# Design review: an antibody Fv against a RelE/ParE family toxin

The starting design is an antibody Fv lying across the helices and a strand of its target, a type II toxin-antitoxin system RelE/ParE family toxin from a Betaproteobacteria bacterium. All structures and outcomes here are computed, not measured, and real binding may differ.

Target: MTRRVILRERAQNDLRSAFEWYESQRRGLGEAFLAAVGERLESIAAFPNANPVIWREMRRAIVSRFPYLVFYIPKAERIDVLAVLHHARNPADWPSR

Starting design: VH: QVQLVQSGAEVKKPGSSVKVSCKASGGTINLLVISWVRQAPGQGLEWMGWIIPRDGKTNYAQKFQGRVIITADESSNTAYMELNSLKSEDTAVYYCAKDWVYLFLDPDYPNSGALRIWGQGTMVTVSS VL: DIVLTQTPLSLPVSLGDQASISCRSSQSVAIIRGYYLLHWYLQKPGQSPKLLIYKADLRYSGVPDRFSGSGSGTDFTLKISRVEAEDLGVYFCSQATNSGIVTFGAGTKLELK

Folding the sequences together gives this model.
Amino acid sequence: MTRRVILRERAQNDLRSAFEWYESQRRGLGEAFLAAVGERLESIAAFPNANPVIWREMRRAIVSRFPYLVFYIPKAERIDVLAVLHHARNPADWPSR
Amino acid sequence: QVQLVQSGAEVKKPGSSVKVSCKASGGTINLLVISWVRQAPGQGLEWMGWIIPRDGKTNYAQKFQGRVIITADESSNTAYMELNSLKSEDTAVYYCAKDWVYLFLDPDYPNSGALRIWGQGTMVTVSS
Amino acid sequence: DIVLTQTPLSLPVSLGDQASISCRSSQSVAIIRGYYLLHWYLQKPGQSPKLLIYKADLRYSGVPDRFSGSGSGTDFTLKISRVEAEDLGVYFCSQATNSGIVTFGAGTKLELK
């Protein structure tokens, strides 16, 4: 049974910011980034436990071709995507959820 | 990558209904917008409607409003298209196809209309 | 509904020719995040349609660079710089409105002379 994938507000804002930045670098690059994230989210939904746990129940998956990470929690009835961050970002205060 | 596999061909009588299935594999339909498109023999493509399986929101072409019902079952990872009151002119190949759900950027505009992955098609023949 | 008019309906070519297919919309095509929601597909005999160009000018993954899309407003064009045998078939344009209504052009058959 496939669980629903829910993008929390932080993750939505992360994607919007990254999209706008990539589009400012080259037309179409933001679209490619969103496609790569989408592919990762499909993989996460199919295999929610395949990616390593990094803190309690939170897992981290790599976005193909882009230096970004997807942070998510697989729950009983759904999968919460908490953030999508550039992997160079420091997670020191992360996450206060 | 998500793949879409449709149910087999059907032969129907006028006035009856058909329900075509579209099963996703390699991913979840909750991240998809599933469109249904038909093609009568020797004719072009005709969009029928779409569904956002995550919340059940649908949109139908005016021509099919009142006759088409598009649904999704998350537990089976399958979308369905039911067409009622069949006529001979409904004889066609019926396709399901998917695009992305971009709820985080445009929650009221979930479908780019770019149908990236298509099912193999289901022939529905309506004859008396 | 928005009507898409494709011209020509049939385009006979020799291999190696340039080909150009027009898609004209009855209303300006919707723009989201700076992109027209106008797309191009190729359907070969007995096959499902395949996406070639999306959002007017973006090539889909795996599509050769001999395919290009251009246009704005109501007038859009698909070009093939050097037609190959694998490019033969029927080309469709499509558009999506802000409300999510999709329409297709009638198709252009690219065929050998």

Binder residues are marked HC (heavy chain) or LC (light chain), and unmarked residues are the target's. Numbering is sequential along each chain.

CDR-H1 sits against the target's N-terminal segment and the helix bearing Glu42. From CDR-H3, HC Lys98 pairs with Glu42, while HC Phe104 rests on Leu7, Gln12, Leu15 and Leu34. The light chain covers a charged patch formed by Glu23, Arg27 and Glu31.

## Round 1: HC L32W/R54G

Once HC L32W/R54G is introduced, the predicted interaction with the target strengthens. In CDR-H1, HC Leu32 only grazes Glu42, whereas tryptophan packs against it and donates a hydrogen bond. In CDR-H2, HC Gly54 keeps the backbone hydrogen bond to Arg4, and losing the arginine may ease repulsion there. LC Arg33 also gains a salt bridge to Glu20. Neither edit is tested alone, and both are carried forward.

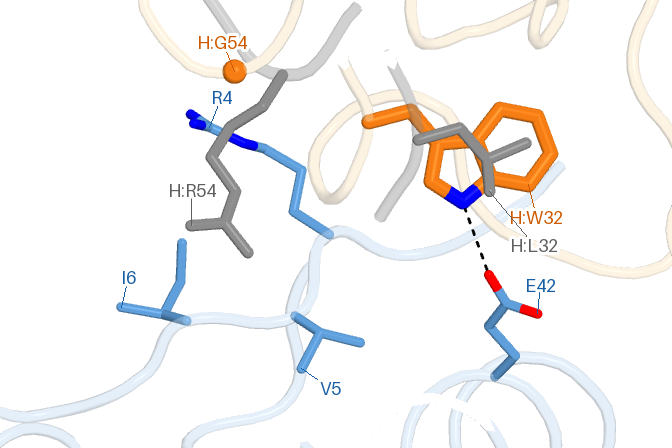
HC L32W/R54G beside Arg4, Val5, Ile6 and Glu42, with old side chains gray, new ones orange and target residues blue. Throughout, dashed lines are the polar contacts of just the one model drawn; some don't hold up in repeat predictions, and the text doesn't count them.

## Round 2: LC K55R

For the LC K55R variant, the computed strength of binding shrinks. Arginine at this CDR-L2 position packs on Glu31 and forms a salt bridge, just as lysine does. The losses lie elsewhere, including the hydrogen bond from HC Asn30 to the Val5 backbone and the Glu20 salt bridge, so the bulkier group may shift the Fv. LC Lys55 stays.

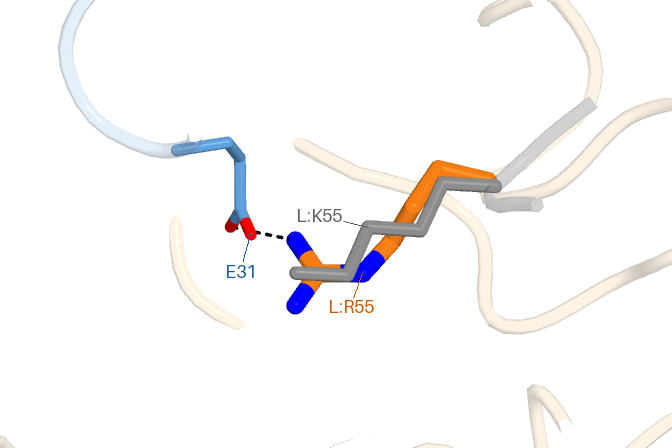
LC K55R beside Glu31.

## Round 3: HC T28D

With HC T28D, the Fv is predicted to be a looser binder than the best design so far. In CDR-H1, threonine packs on Ala45, but aspartate lies against Thr2 instead, and HC Asn30 loses its bond to Val5. A carboxylate probably suits the small nonpolar alanine poorly. The edit is dropped.

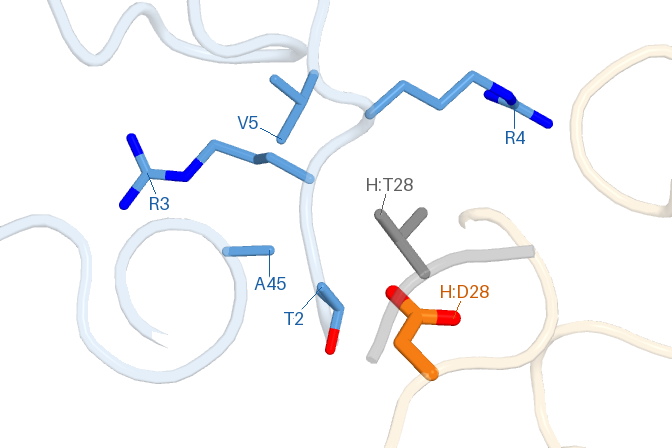
HC T28D among Thr2, Arg3, Arg4, Val5 and Ala45.

## Round 4: HC T28L/P107R

The HC T28L/P107R variant is expected to bind less tightly than the best design so far. HC Leu28 packs on Thr2 and Val5 but, like aspartate, leaves Ala45. HC 107 in CDR-H3 has no lasting target contact as proline or arginine. Threonine may simply fit best, though losing the proline could also loosen its loop. Neither edit is kept.

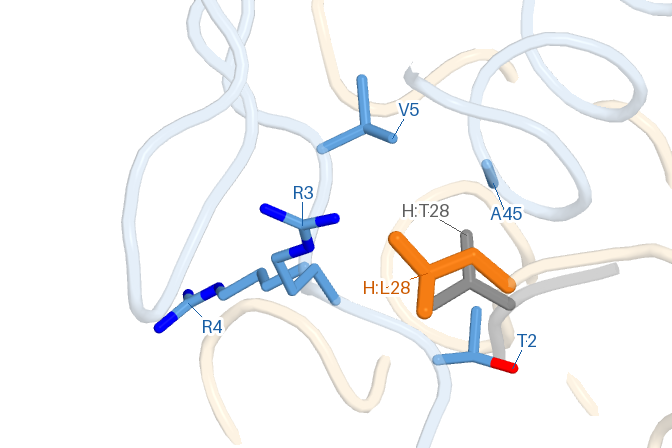
HC T28L among Thr2, Arg3, Arg4, Val5 and Ala45.

## Round 5: HC A114L

If the binder undergoes HC A114L, the modelled complex forms more readily. Neither side chain at this CDR-H3 position stays in touch with the target. HC Trp100 gains packing on Glu39, while HC Tyr102 loses its packing on Leu34. The effect appears indirect, perhaps through leucine bracing the long loop. The edit is carried forward.

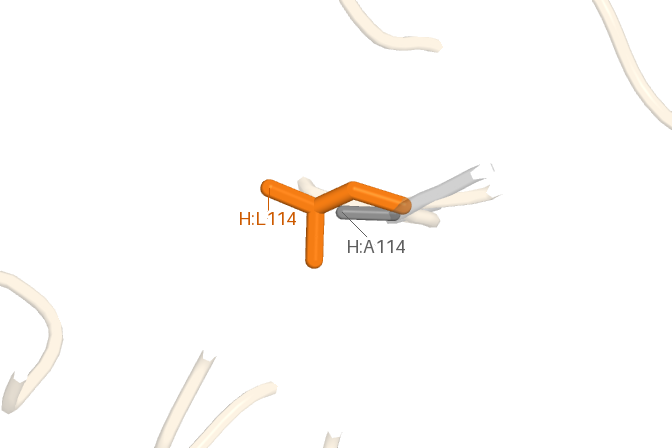
HC A114L, with no target residue near enough to draw.

## Round 6: HC G54T with LC Y54R

Once HC G54T and LC Y54R are introduced, the predicted interaction weakens. HC Thr54 loses the backbone hydrogen bond to Arg4 that both arginine and glycine make. In the framework, LC Arg54 forms a salt bridge with Glu31, which tyrosine only brushes. The lost bond may outweigh the added charge pair, but the effects cannot be separated. Both edits are dropped.

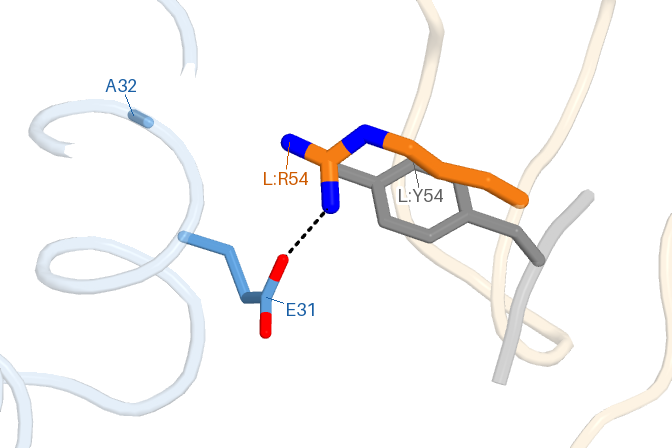
LC Y54R beside Glu31 and Ala32.

## Round 7: HC N30Q

For HC N30Q, predicted binding strength falls. Glutamine keeps both of this CDR-H1 asparagine's contacts, packing on Arg4 and bonding to the Val5 backbone. Elsewhere, HC Tyr102 regains Leu34 and LC Leu58 loses Glu31. These contacts do not clearly explain the result. HC Asn30 stays.

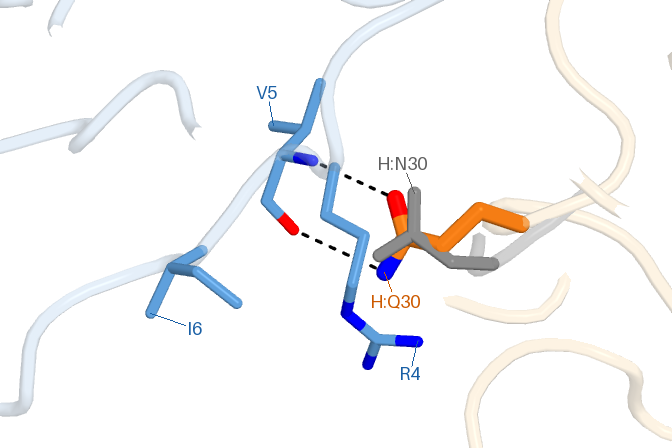
HC N30Q beside Arg4, Val5 and Ile6.

## Round 8: HC D106E

HC D106E gives a binder predicted to be about as tight as the best design so far. In CDR-H3, aspartate scarcely reaches Arg16, while the longer glutamate forms a salt bridge with it. Such a pair may repay little more than the cost of shedding water and fixing two flexible side chains. The edit is not adopted.

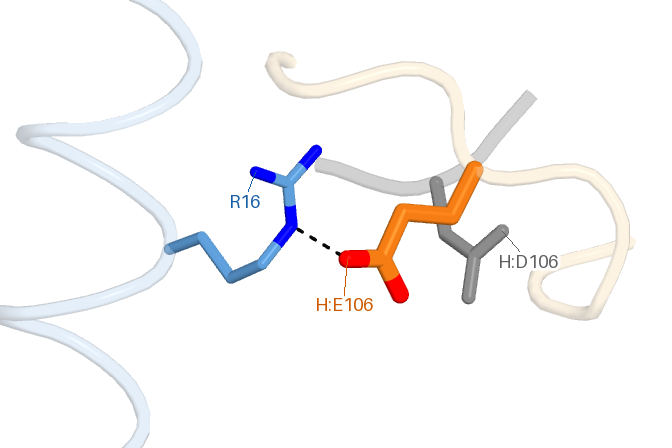
HC D106E beside Arg16.

## Round 9: HC I29L/L103N

The HC I29L/L103N variant is computed to bind more tightly than the best design so far. Neither position, in CDR-H1 and CDR-H3 respectively, contacts the target steadily before or after. Their neighbors, however, gain hydrogen bonds to the target's backbone: HC Thr28 to Arg3 and HC Tyr102 to Leu34. HC Val2 gains packing on Glu42, while HC Phe104 loses Leu34. The edits may reshape their loops, and they are carried forward as a pair.

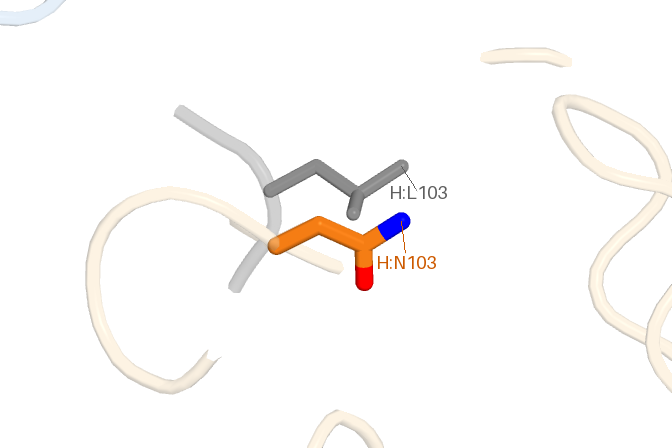
HC L103N, with no target residue near enough to draw.

## Round 10: LC Y35E

With LC Y35E, the complex is expected to form less readily. This CDR-L1 tyrosine packs across Glu23, Arg27 and Glu31, and hydrogen-bonds to Glu23 and the Gly28 backbone. Glutamate keeps only Arg27, adding a salt bridge there but placing its charge close to Glu23. Repulsion and lost coverage likely outweigh that bridge. LC Tyr35 stays.

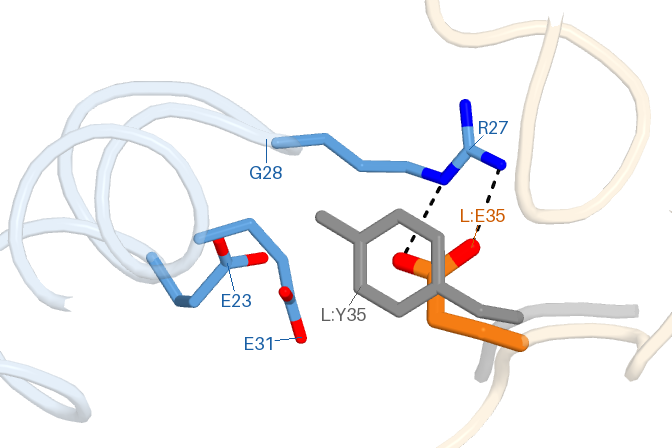
LC Y35E among Glu23, Arg27, Gly28 and Glu31.

## Round 11: HC Y102I with LC D57F

Once HC Y102I and LC D57F are introduced, the predicted interaction weakens sharply. HC Tyr102 packs on Leu34 and bonds to the backbone of Leu34 and Gly38, whereas the shorter, nonpolar isoleucine holds no contact. In CDR-L2, LC Phe57 packs on Arg27 but cannot reproduce aspartate's salt bridge. Either loss of polar anchoring could matter, and both edits are dropped.

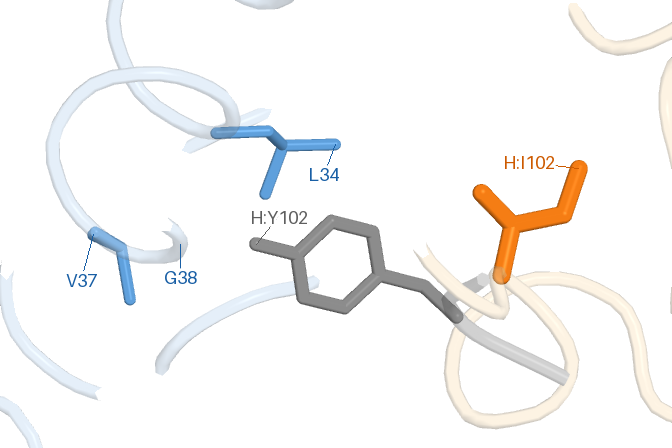
HC Y102I beside Leu34, Val37 and Gly38.

## Round 12: HC N30Y/F104W

For HC N30Y/F104W, computed binding strength drops steeply. HC Trp104 preserves phenylalanine's packing on Leu7, Gln12 and Leu15 and its backbone bond to Arg16. HC Tyr30 packs on Arg3 and Arg4 but loses the Val5 hydrogen bond. Its neighbors HC Thr28 and HC Leu31 also leave Val5, which suggests a displaced CDR-H1 without clearing the tryptophan. Neither edit is kept.

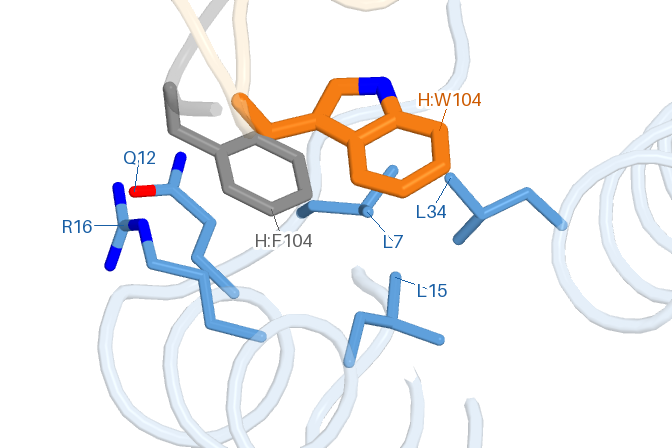
HC F104W among Leu7, Gln12, Leu15, Arg16 and Leu34.

## Round 13: HC G27F with LC K55Y

HC G27F with LC K55Y yields a much looser predicted binder than the best design so far. In CDR-H1, phenylalanine packs on Glu42, which glycine merely skirts, while HC Val2 loses its packing and HC Trp100 its hydrogen bond there. LC Tyr55 still packs on Glu31 but has no charge for the salt bridge. Crowding at one glutamate and a lost partner at the other may both contribute. Both edits are dropped.

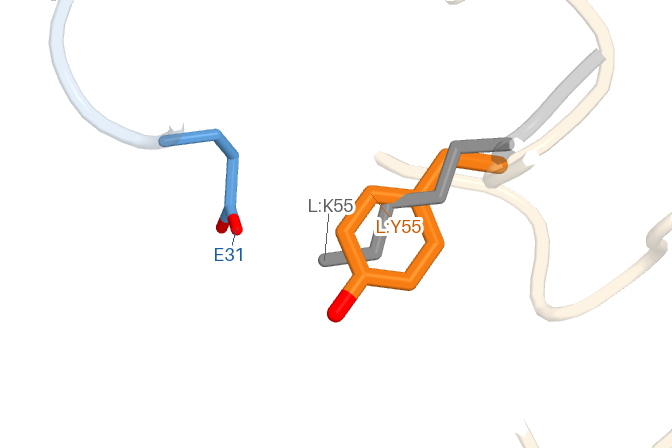
LC K55Y beside Glu31.

## Round 14: HC F104M with LC Y35W

The variant with HC F104M and LC Y35W is modelled to bind far less tightly than the best design so far. Of phenylalanine's contacts, flexible methionine keeps only Leu7. LC Trp35 covers the charged patch and reaches Phe19, but loses both of tyrosine's hydrogen bonds. Hydrophobic bulk seems a poor substitute for ring shape at the first site and a hydroxyl at the second. Neither edit is kept.

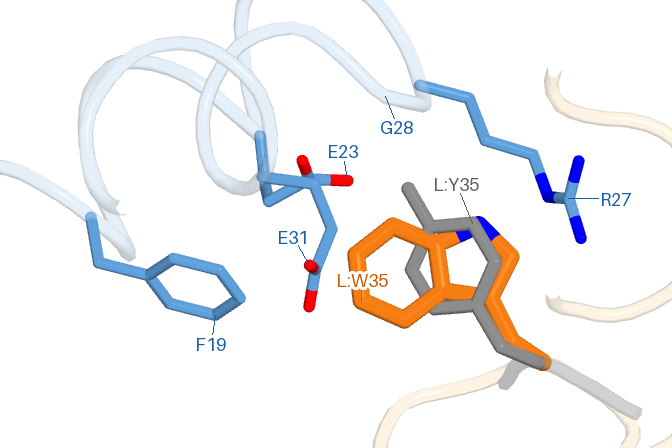
LC Y35W among Phe19, Glu23, Arg27, Gly28 and Glu31.

## Round 15: HC F104I with LC L58E

If the binder undergoes HC F104I and LC L58E, the complex is predicted to form far less readily. The variant has no reliable placement, so only the earlier contacts can guide interpretation. Branched isoleucine may not fill phenylalanine's site. In CDR-L2, LC Leu58 packs on Gly28 and Glu31, where a glutamate would risk repulsion. Both edits are dropped.

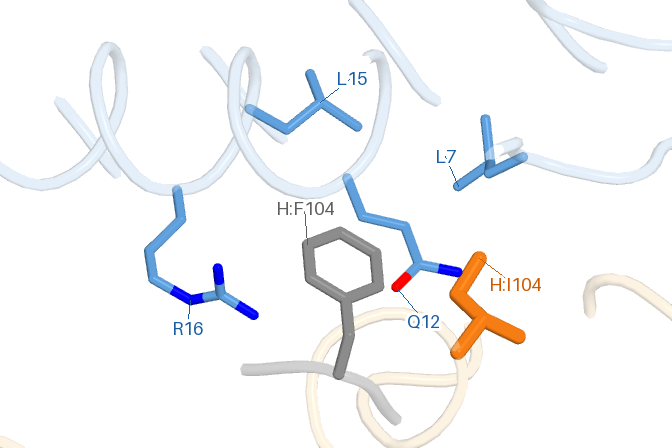
HC F104I, laid onto the earlier design's pose, among Leu7, Gln12, Leu15 and Arg16.

## Round 16: HC L31K with LC D57W

Once HC L31K and LC D57W are introduced, the predicted interaction weakens greatly. The binding pose is again too uncertain to read. Lysine would put a charge where this CDR-H1 leucine packs on Val5 and Leu41, and tryptophan would remove the salt bridge to Arg27. Either could be costly, and neither is kept.

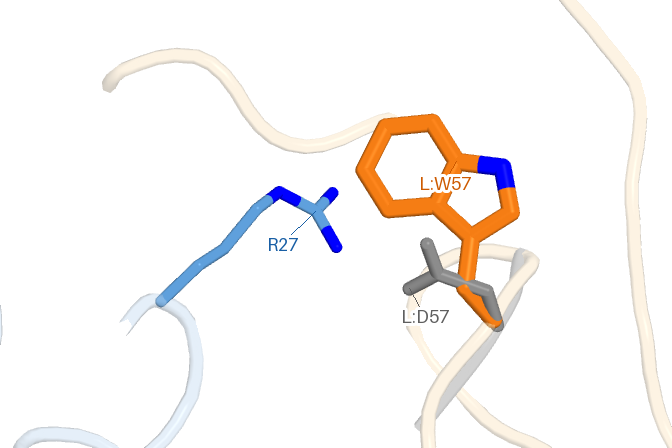
LC D57W, laid onto the earlier design's pose, beside Arg27.

## The final design

The best design overall comes from round 9 and carries HC I29L/L32W/R54G/L103N/A114L. It has a confidently modelled interface and is predicted to bind far more tightly than the start.

Final design: VH: QVQLVQSGAEVKKPGSSVKVSCKASGGTLNLWVISWVRQAPGQGLEWMGWIIPGDGKTNYAQKFQGRVIITADESSNTAYMELNSLKSEDTAVYYCAKDWVYNFLDPDYPNSGLLRIWGQGTMVTVSS VL: DIVLTQTPLSLPVSLGDQASISCRSSQSVAIIRGYYLLHWYLQKPGQSPKLLIYKADLRYSGVPDRFSGSGSGTDFTLKISRVEAEDLGVYFCSQATNSGIVTFGAGTKLELK

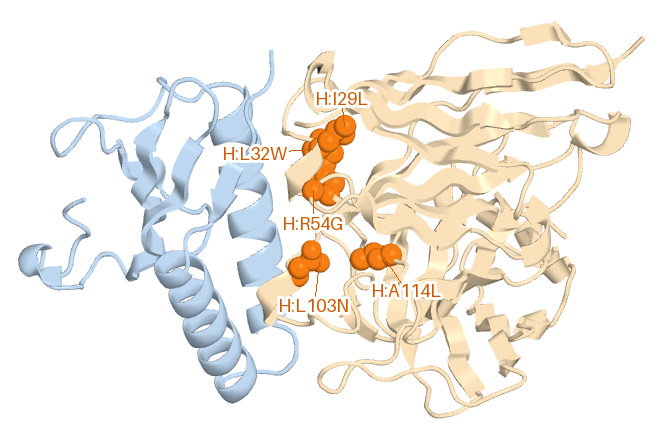
The final complex, with the target pale blue, the binder pale orange and side chains that differ from the start as orange spheres.

## What this target wants

Along the N-terminal segment, the predictions favor compact polar residues that bond to the target's backbone, HC Thr28 and HC Asn30, with nonpolar HC Leu31 on Val5 and Leu41. HC Gly54 preserves the backbone bond to Arg4, and HC Glu74 pairs with its charge. Glu42 takes hydrogen bonds from HC Trp32 and HC Trp100 and a salt bridge from HC Lys98.

In CDR-H3, the favored designs keep HC Phe104 on Leu7, Gln12 and Leu15, and HC Tyr102 bonded to the helix backbone. The charged patch suits the ring and hydroxyl of LC Tyr35, with LC Lys55 and nonpolar LC Leu58 at Glu31 and LC Asp57 opposite Arg27. Loop positions without direct contacts also merit attention, as HC A114L and HC I29L/L103N show.

The predictions argue against acids near Glu23 or Glu31, bulky rings at HC 27 or HC 30, and trading hydrogen bonds or salt bridges for packing alone, though much of this evidence comes from paired edits. Even the conservative HC N30Q and LC K55R lower predicted binding, and an extra salt bridge does not by itself raise it.